A nanobody against a CdiI immunity protein

The target is a CdiI immunity protein domain-containing protein from Paracoccaceae. Every structure and every effect on binding described here is computed by structure prediction, not measured.

Target sequence: MNRAEYEKQMISAAILVFMGYLSHESRLCPALLEDHVDAETGEVFPHGWMARVTDAFCAGRLNQTERDTLLHEAEKHLKPEDDSLSNLIAVSFVENLPPPQEQGYKLIAGYPALLRQYAIVFGTR

Starting nanobody: QVQLVESGGGLVQAGGSLRLSCAASGRTKSIYDIGWFRQAPGKEREIVGAIRWAAGRTYYADSVRGRVTISRDYAQNTVYLQMNSLKPEDTAVYYCAAKGYQPNGYRLSLKPYDYWGQGTQVTVSS

A model of the two together, with the target as the first chain:
């Protein structure tokens, strides 16, 4: 593996802390994290994990506490910079929300950073 | 990093139905979406539809809307294309293709597909 390939596959500490907090500390869908860590190699698949958590959120399978925790943590860590944690939230959470035709913006009402990203993703201009 | 194998193609009468399968292997947890494409003789390859791999949301081309359904079995790493009311003009080689997540990328729905299967022939006779 050359240096460029190695750097592309590294998982940032911020992503690992975010995943650990949601899955272990907040107990949000902990089985989903187990499904996204390779038991043999330890490799972690954050985008797949986030997309499955998003599916549960959109399907109404999260209770109110879980929904609030997910939204607060995603809002808090979504920044204008294109860092890896912001990218995870932008691509695997926001981009996987229902489109405007299905009123997906209602699921993130009250969260201005998430709403700004939603507008960017779905091109509402 | 991702390998895709289509199956289920063959000869079918007009008005019939056929289900194609796309088995994915390798780094499947890194897949953003899987699309079905087709290429008829002398024509450009065209999208049939796609499914967001983990989220399950589907998208269909207008030319096939109402006649096809894409589904997936996330646990078995398989995507299906169910085609109904087949017409001779549906004759083509059908491909599944996948694109993965990438660092610092936005609007992955616009990203080209990176991994392609070998294709499976579908022939619809009149």
């Amino acid at each position: 593996m050359n240096r460029a390939e190695y750097e592309k596959q590294m998982i940032s500490a911020a992503i690992l802390v975010f995943m650990g907090y949601l899955s272990h500390e907040s107990r949000l869908c902990p089985a989903l994290l187990e499904d996204h860590v390779d038991a043999e190699t330890g490799e972690v698949f954050p985008h797949g994990w986030m997309a499955r958590v998003t599916d549960a959120f959109c399907a109404g399978r999260l209770n109110q506490t879980e929904r609030d925790t997910l939204l607060h943590e995603a809002e808090k860590h979504l920044k204008p910079e294109d860092d890896s944690l912001s990218n995870l939230i932008a691509v695997s959470f926001v981009e996987n929300l229902p489109p405007p035709q299905e009123q997906g913006y209602k699921l993130i009402a009250g969260y201005p950073a998430l709403l700004r990203q939603y507008a960017i993703v779905f091109g509402t201009r | 990093q991702v390998q895709l194998v289509e199956s289920g193609g063959g000869l079918v009468q007009a008005g019939g139905s056929l289900r194609l399968s796309c088995a994915a292997s390798g780094r499947t947890k890194s897949i953003y979406d899987i699309g079905w494409f087709r290429q008829a003789p002398g024509k450009e390859r065209e999208i049939v539809g796609a499914i967001r791999w983990a989220a399950g949301r589907t998208y269909y081309a207008d030319s096939v809307r109402g006649r096809v359904t894409i589904s997936r079995d996330y646990a078995q790493n398989t995507v299906y294309l169910q085609m109904n009311s087949l017409k001779p003009e549906d004759t083509a080689v059908y491909y599944c293709a996948a694109k993965g997540y990438q660092p610092n990328g936005y609007r992955l729905s616009l990203k080209p597909y990176d991994y392609w299967g070998q294709g499976t022939q579908v022939t619809v006779s009149s």

Residues are numbered sequentially along each chain, not by an antibody scheme. The starting design sits on a largely helical surface, using all three binding loops. CDR1 reaches target D35, E43 and F45, CDR2 lies against target R52, N96 and P98, and CDR3 covers target H47, D82, A90 and V91. Each loop also hydrogen-bonds to target E95. From the framework, binder Y74 touches target H36 and R52, while binder R72 lies near the like charge of target R52.

Trial 1. K29T/R52N changes two basic residues of the binder. K29 rests on target F45 and hydrogen-bonds to the backbone of target D35, while binder R52 bonds to target N96 and the E95 backbone. Predicted affinity is far lower, and the starting design remains the current lead. The variant cannot be placed reliably on the target. The shorter side chains may fail to reach their partners, though either change could be responsible.

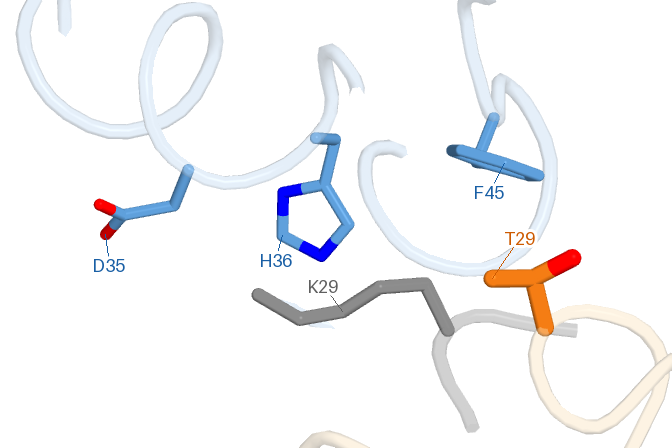
K29T beside target D35, H36 and F45, with the old side chain gray, the new one orange and target residues blue. These views use one predicted model apiece and draw its polar contacts as dashes; a bond that most other predictions lack is treated as absent in the text.

Trial 2. Y106I/S109G alters CDR3, where Y106 hydrogen-bonds to target D82 and lies against D82 and A90, and the S109 backbone bonds to target E95. The variant comes out about level in the prediction and is not kept. Neither new residue holds a steady contact, so the contacts do not explain why the pair costs so little.

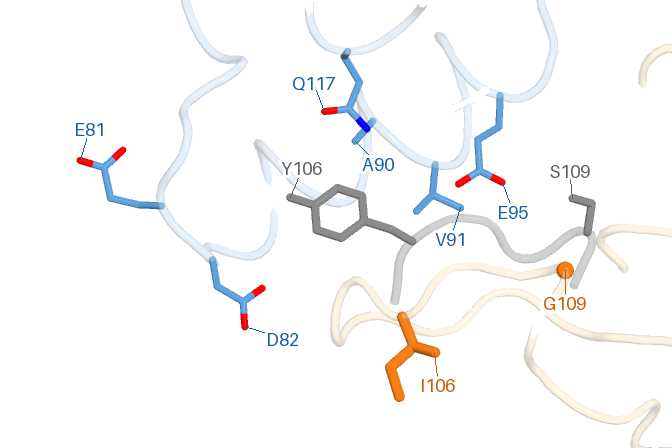
Y106I/S109G with target residues including D82, A90, V91 and E95.

Trial 3. In R57D/G105T, the binder's outgoing arginine lies on target P98 and forms a salt bridge with E102, and the glycine's backbone bonds to target N87. This pair falls far behind in the prediction and is dropped. No dependable binding arrangement emerges. Aspartate might be repelled by target E102, or threonine might distort a turn that suits glycine.

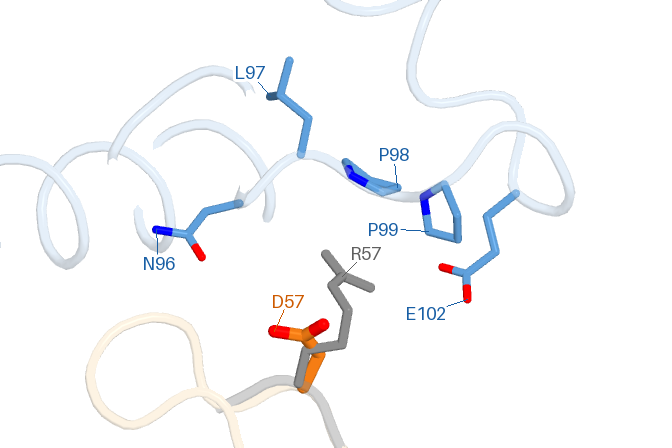
R57D laid onto the earlier design's pose, near target P98, P99 and E102.

Trial 4. L108A trims a CDR3 leucine that touches target V91 and bonds through its backbone to E95. Predicted affinity is essentially unchanged, and leucine stays. Alanine loses the side-chain contact but retains the hydrogen bond, suggesting that the leucine's bulk adds little.

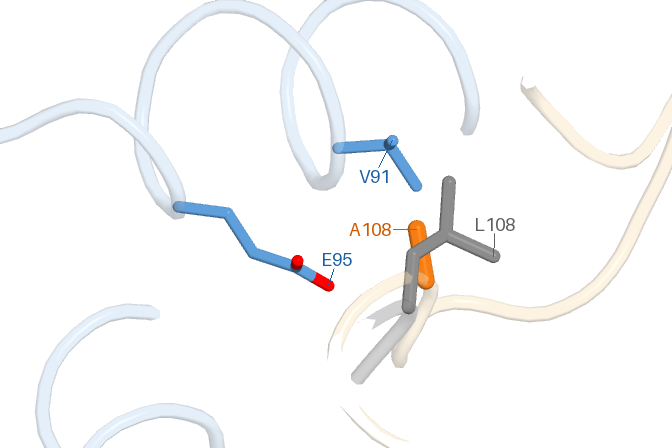
L108A beside target V91 and E95.

Trial 5. L108I replaces the same leucine, against target V91 and E95, with its isomer. The prediction is a near tie, so the current lead stands. Isoleucine preserves both contacts, although binder Y106 no longer presses on target D82. The position seems tolerant of side-chain shape while its backbone bond survives.

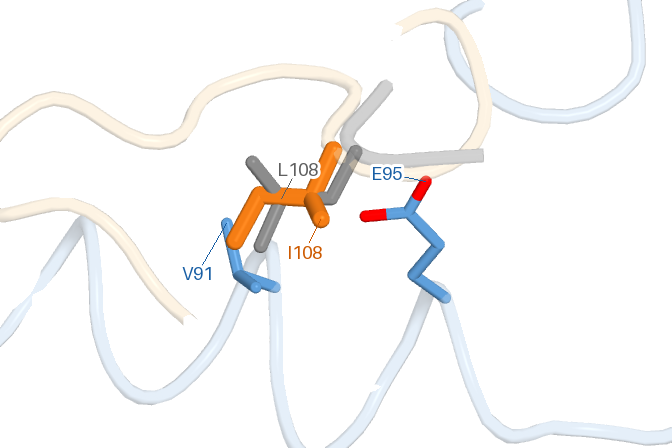
L108I beside target V91 and E95.

Trial 6. S30T/R107F changes a CDR1 serine that grazes target F45 and a CDR3 arginine that hydrogen-bonds to the backbone of target I120 and, through its own backbone, to E95. The variant comes out ahead in the prediction and becomes the current lead. Binder T30 now sits against target F45, and F107 lies on target I120 while keeping the backbone bond. Binder Y106 loses its packing against target D82. Added nonpolar contact is a plausible reason for the gain, but neither change is tested alone.

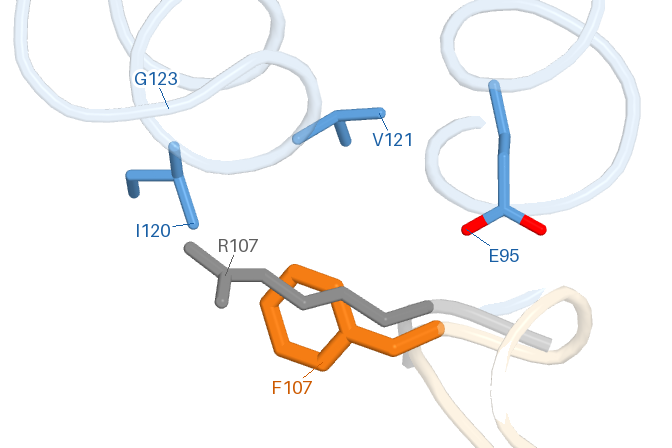
R107F with target E95, I120, V121 and G123.

Trial 7. R27N/R52S removes two binder arginines, the first salt-bridged to target E43, the second bonded to target N96 and the E95 backbone. Predicted affinity is lower, and both arginines stay. Binder N27 only brushes target F45, and S52 keeps just the bond to target N96. The nanobody shifts, so that CDR3 gains contacts at target E43, F45 and G48 and loses others at N87, A90 and V91. One or both arginines probably help fix its orientation.

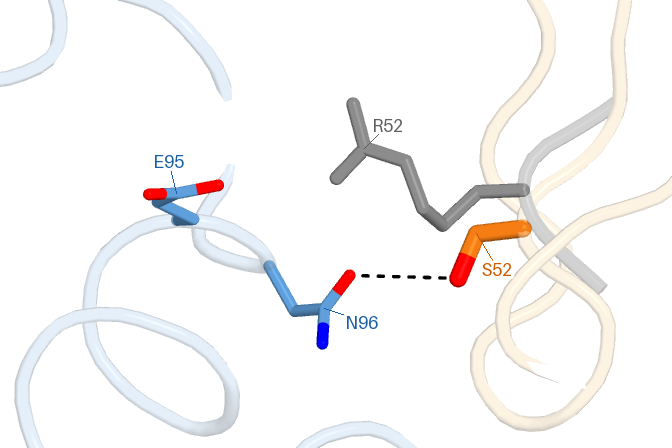
Binder R52S beside target E95 and N96.

Trial 8. A55V enlarges a CDR2 alanine that touches target N96. Predicted affinity is much higher, and the change is carried forward. Valine lies against target D55. Binder R57 gains contact with target P99 and binder Y101 gains a hydrogen bond to target N96, while the bond from binder Y74 to target H36 disappears. The branched side chain probably fills space beside the target helix and helps seat the neighboring loops.

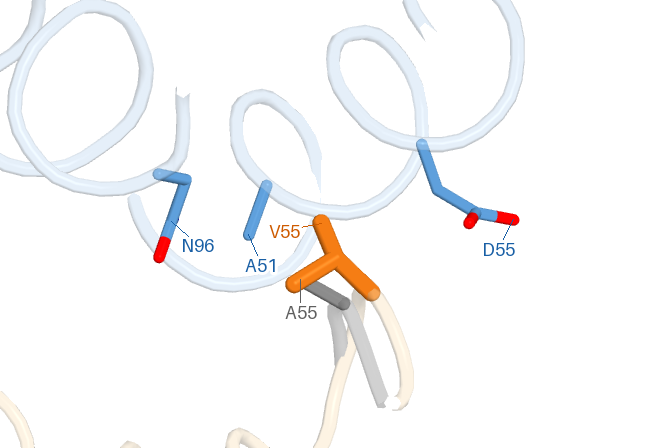
A55V among target A51, D55 and N96.

Trial 9. R27D/T30A alters CDR1, where R27 pairs with target E43 and T30 rests on target F45. The prediction puts it far behind the current lead, which is retained. Binder D27 has no lasting contact, although A30 still touches target F45 and binder V55 adds a contact with target N96. Placing an acid near target E43 is a likely cost, but the smaller residue at position 30 may contribute.

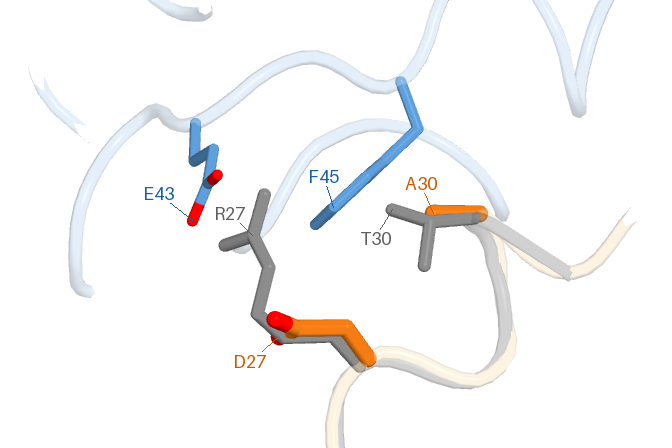
R27D/T30A beside target E43 and F45.

Trial 10. R27W exchanges the binder arginine paired with target E43 for a large aromatic residue. Predicted affinity hardly moves, and the change is not adopted. Tryptophan only skims target E43. The salt bridge thus appears dispensable, which suggests that its loss alone does not account for trials 7 and 9.

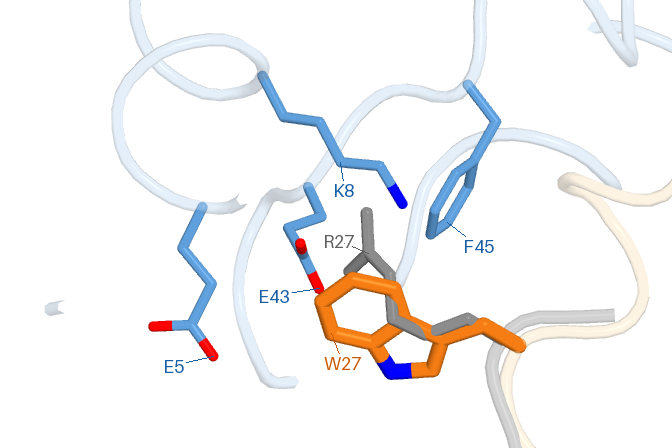
R27W with target E5, K8, E43 and F45.

Trial 11. R57L/Y101Q changes CDR2 and CDR3. Binder R57 now bonds to the backbone of target N96 and touches P99, while binder Y101 lies against target H47, V91 and S92 and bonds to N96. The variant comes out far behind in the prediction and is discarded. Its position on the target is uncertain. Glutamine may be a poor substitute for a ring with so many neighbors, but this trial cannot separate the two changes.

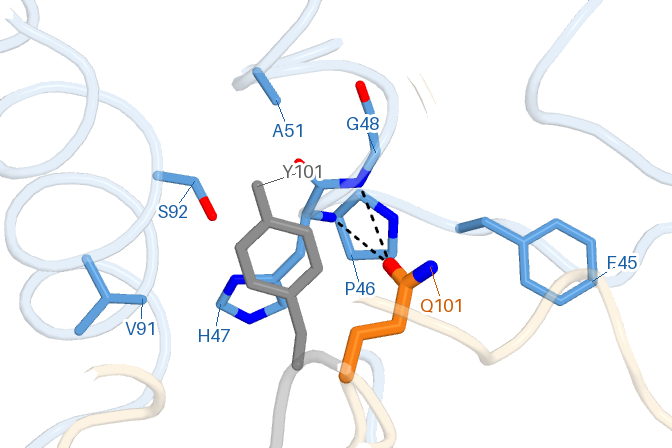
Y101Q with target residues including H47, V91 and S92.

Trial 12. G100V/F107R replaces a CDR3 glycine that has no steady target contact and restores the original arginine at 107, where phenylalanine touches target I120 and V121 and bonds through its backbone to E95. Predicted affinity is higher, making this the current lead. Binder V100 makes no steady contact either, and R107 keeps only the backbone bond. Binder R57 gains a bond to the backbone of target L97 and contact with P98. Valine may stiffen CDR3, or arginine may suit the acidic surroundings, but the contacts do not settle the cause.

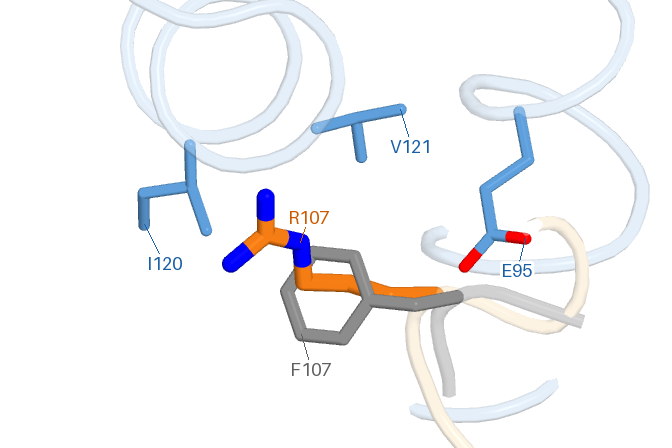
F107R beside target E95, I120 and V121.

Trial 13. A54H/L108P changes two residues that use their backbones. Binder A54 touches target A51 and R52 and hydrogen-bonds to the latter, while binder L108 touches target V91 and bonds to E95. Predicted affinity is much lower, and neither change is kept. Histidine extends to target G48 and proline still meets V91, but both backbone bonds vanish. Binder R52, R57 and Y101 also lose some packing, although binder R107 gains a salt bridge with target E95. Proline lacks the amide hydrogen that alanine and isoleucine preserve, a likely cost, and histidine may also crowd its site.

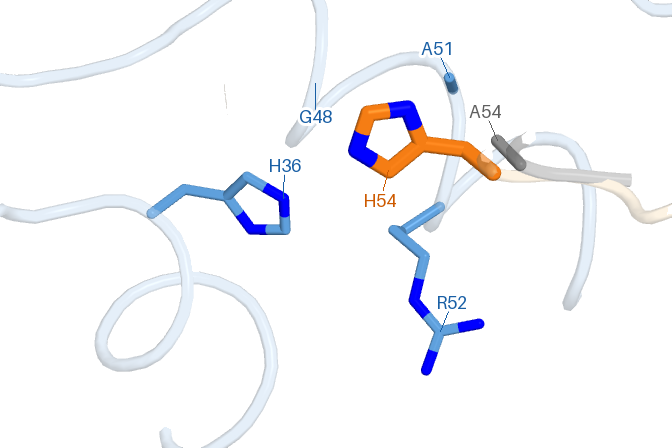
A54H with target H36, G48, A51 and R52.

Trial 14. Y106L replaces the CDR3 tyrosine that hydrogen-bonds to target D82 and now lies against D82, N87 and A90. It comes out behind in the prediction, so tyrosine stays. Leucine makes only glancing contact with target N87, V91 and E95. The ring and hydroxyl seem useful here. Their removal is tolerated in trial 2, however, so their value may depend on the surrounding sequence.

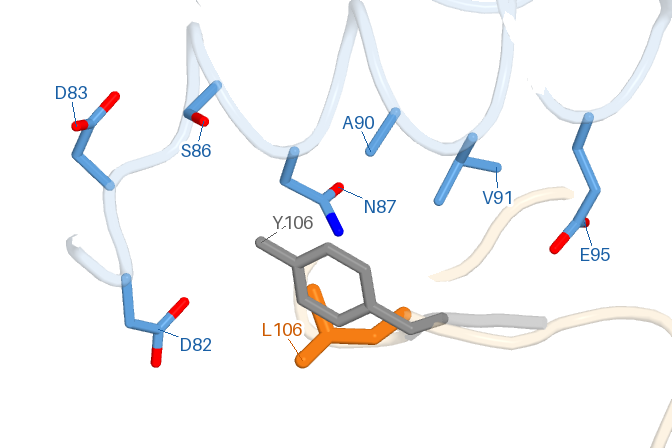
Y106L with target residues including D82, N87, A90, V91 and E95.

Trial 15. T30I puts a larger, nonpolar side chain where the binder's threonine meets target F45. The prediction shows no real difference, and threonine is retained. Isoleucine touches the same ring, while binder Y101 loses contact with target S92. Threonine apparently provides enough surface already.

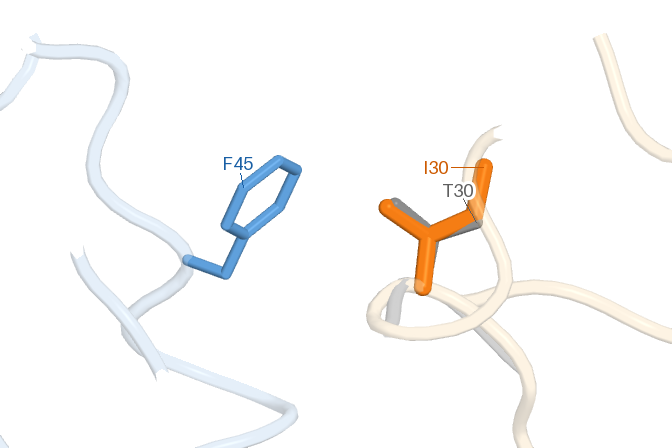
T30I beside target F45.

Trial 16. R57L, now alone, replaces the binder arginine that bonds to the backbones of target N96 and L97 and lies along P98 and P99. Predicted affinity is about the same, leaving the current lead in place. Leucine loses the hydrogen bonds but still covers both prolines, and binder V55 gains contact with target N96. Nonpolar packing seems sufficient here. That points to Y101Q as the main cost in trial 11, although the two trials start from different leads.

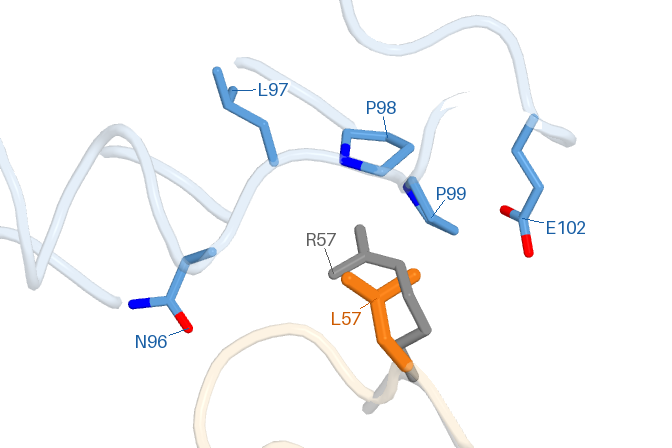
R57L with target N96, L97, P98, P99 and E102.

The best design is the one from trial 12, which differs from the start by S30T/A55V/G100V. Its predicted affinity is far higher than the starting design's, and its interface is modelled with confidence.

Final sequence: QVQLVESGGGLVQAGGSLRLSCAASGRTKTIYDIGWFRQAPGKEREIVGAIRWAVGRTYYADSVRGRVTISRDYAQNTVYLQMNSLKPEDTAVYYCAAKVYQPNGYRLSLKPYDYWGQGTQVTVSS

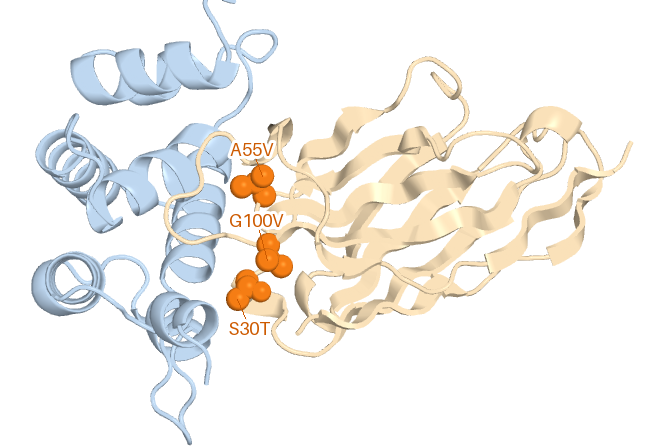
The final complex, with the target pale blue, the binder pale orange and side chains that differ from the start as orange spheres.

The predictions favor a binder centered on target V91, E95 and N96, with hydrogen bonds from binder Y32, R52 and Y101 and from the backbone at 107 and 108. The clearest single gain is valine at binder position 55, against target D55. Tyrosine is preferred to leucine at 106, and paired changes suggest keeping binder K29, R52, a small residue at 54 and the ring at 101. Binder T30 and V100 accompany gains, though neither is isolated.

There is more freedom at binder positions 27, 30, 57 and 108, each of which accepts a different, nonpolar side chain. The changes to avoid, all inferred from pairs, are acids at binder 27 or 57, near target E43 and E102, and proline at 108, where the backbone donates a hydrogen bond to target E95.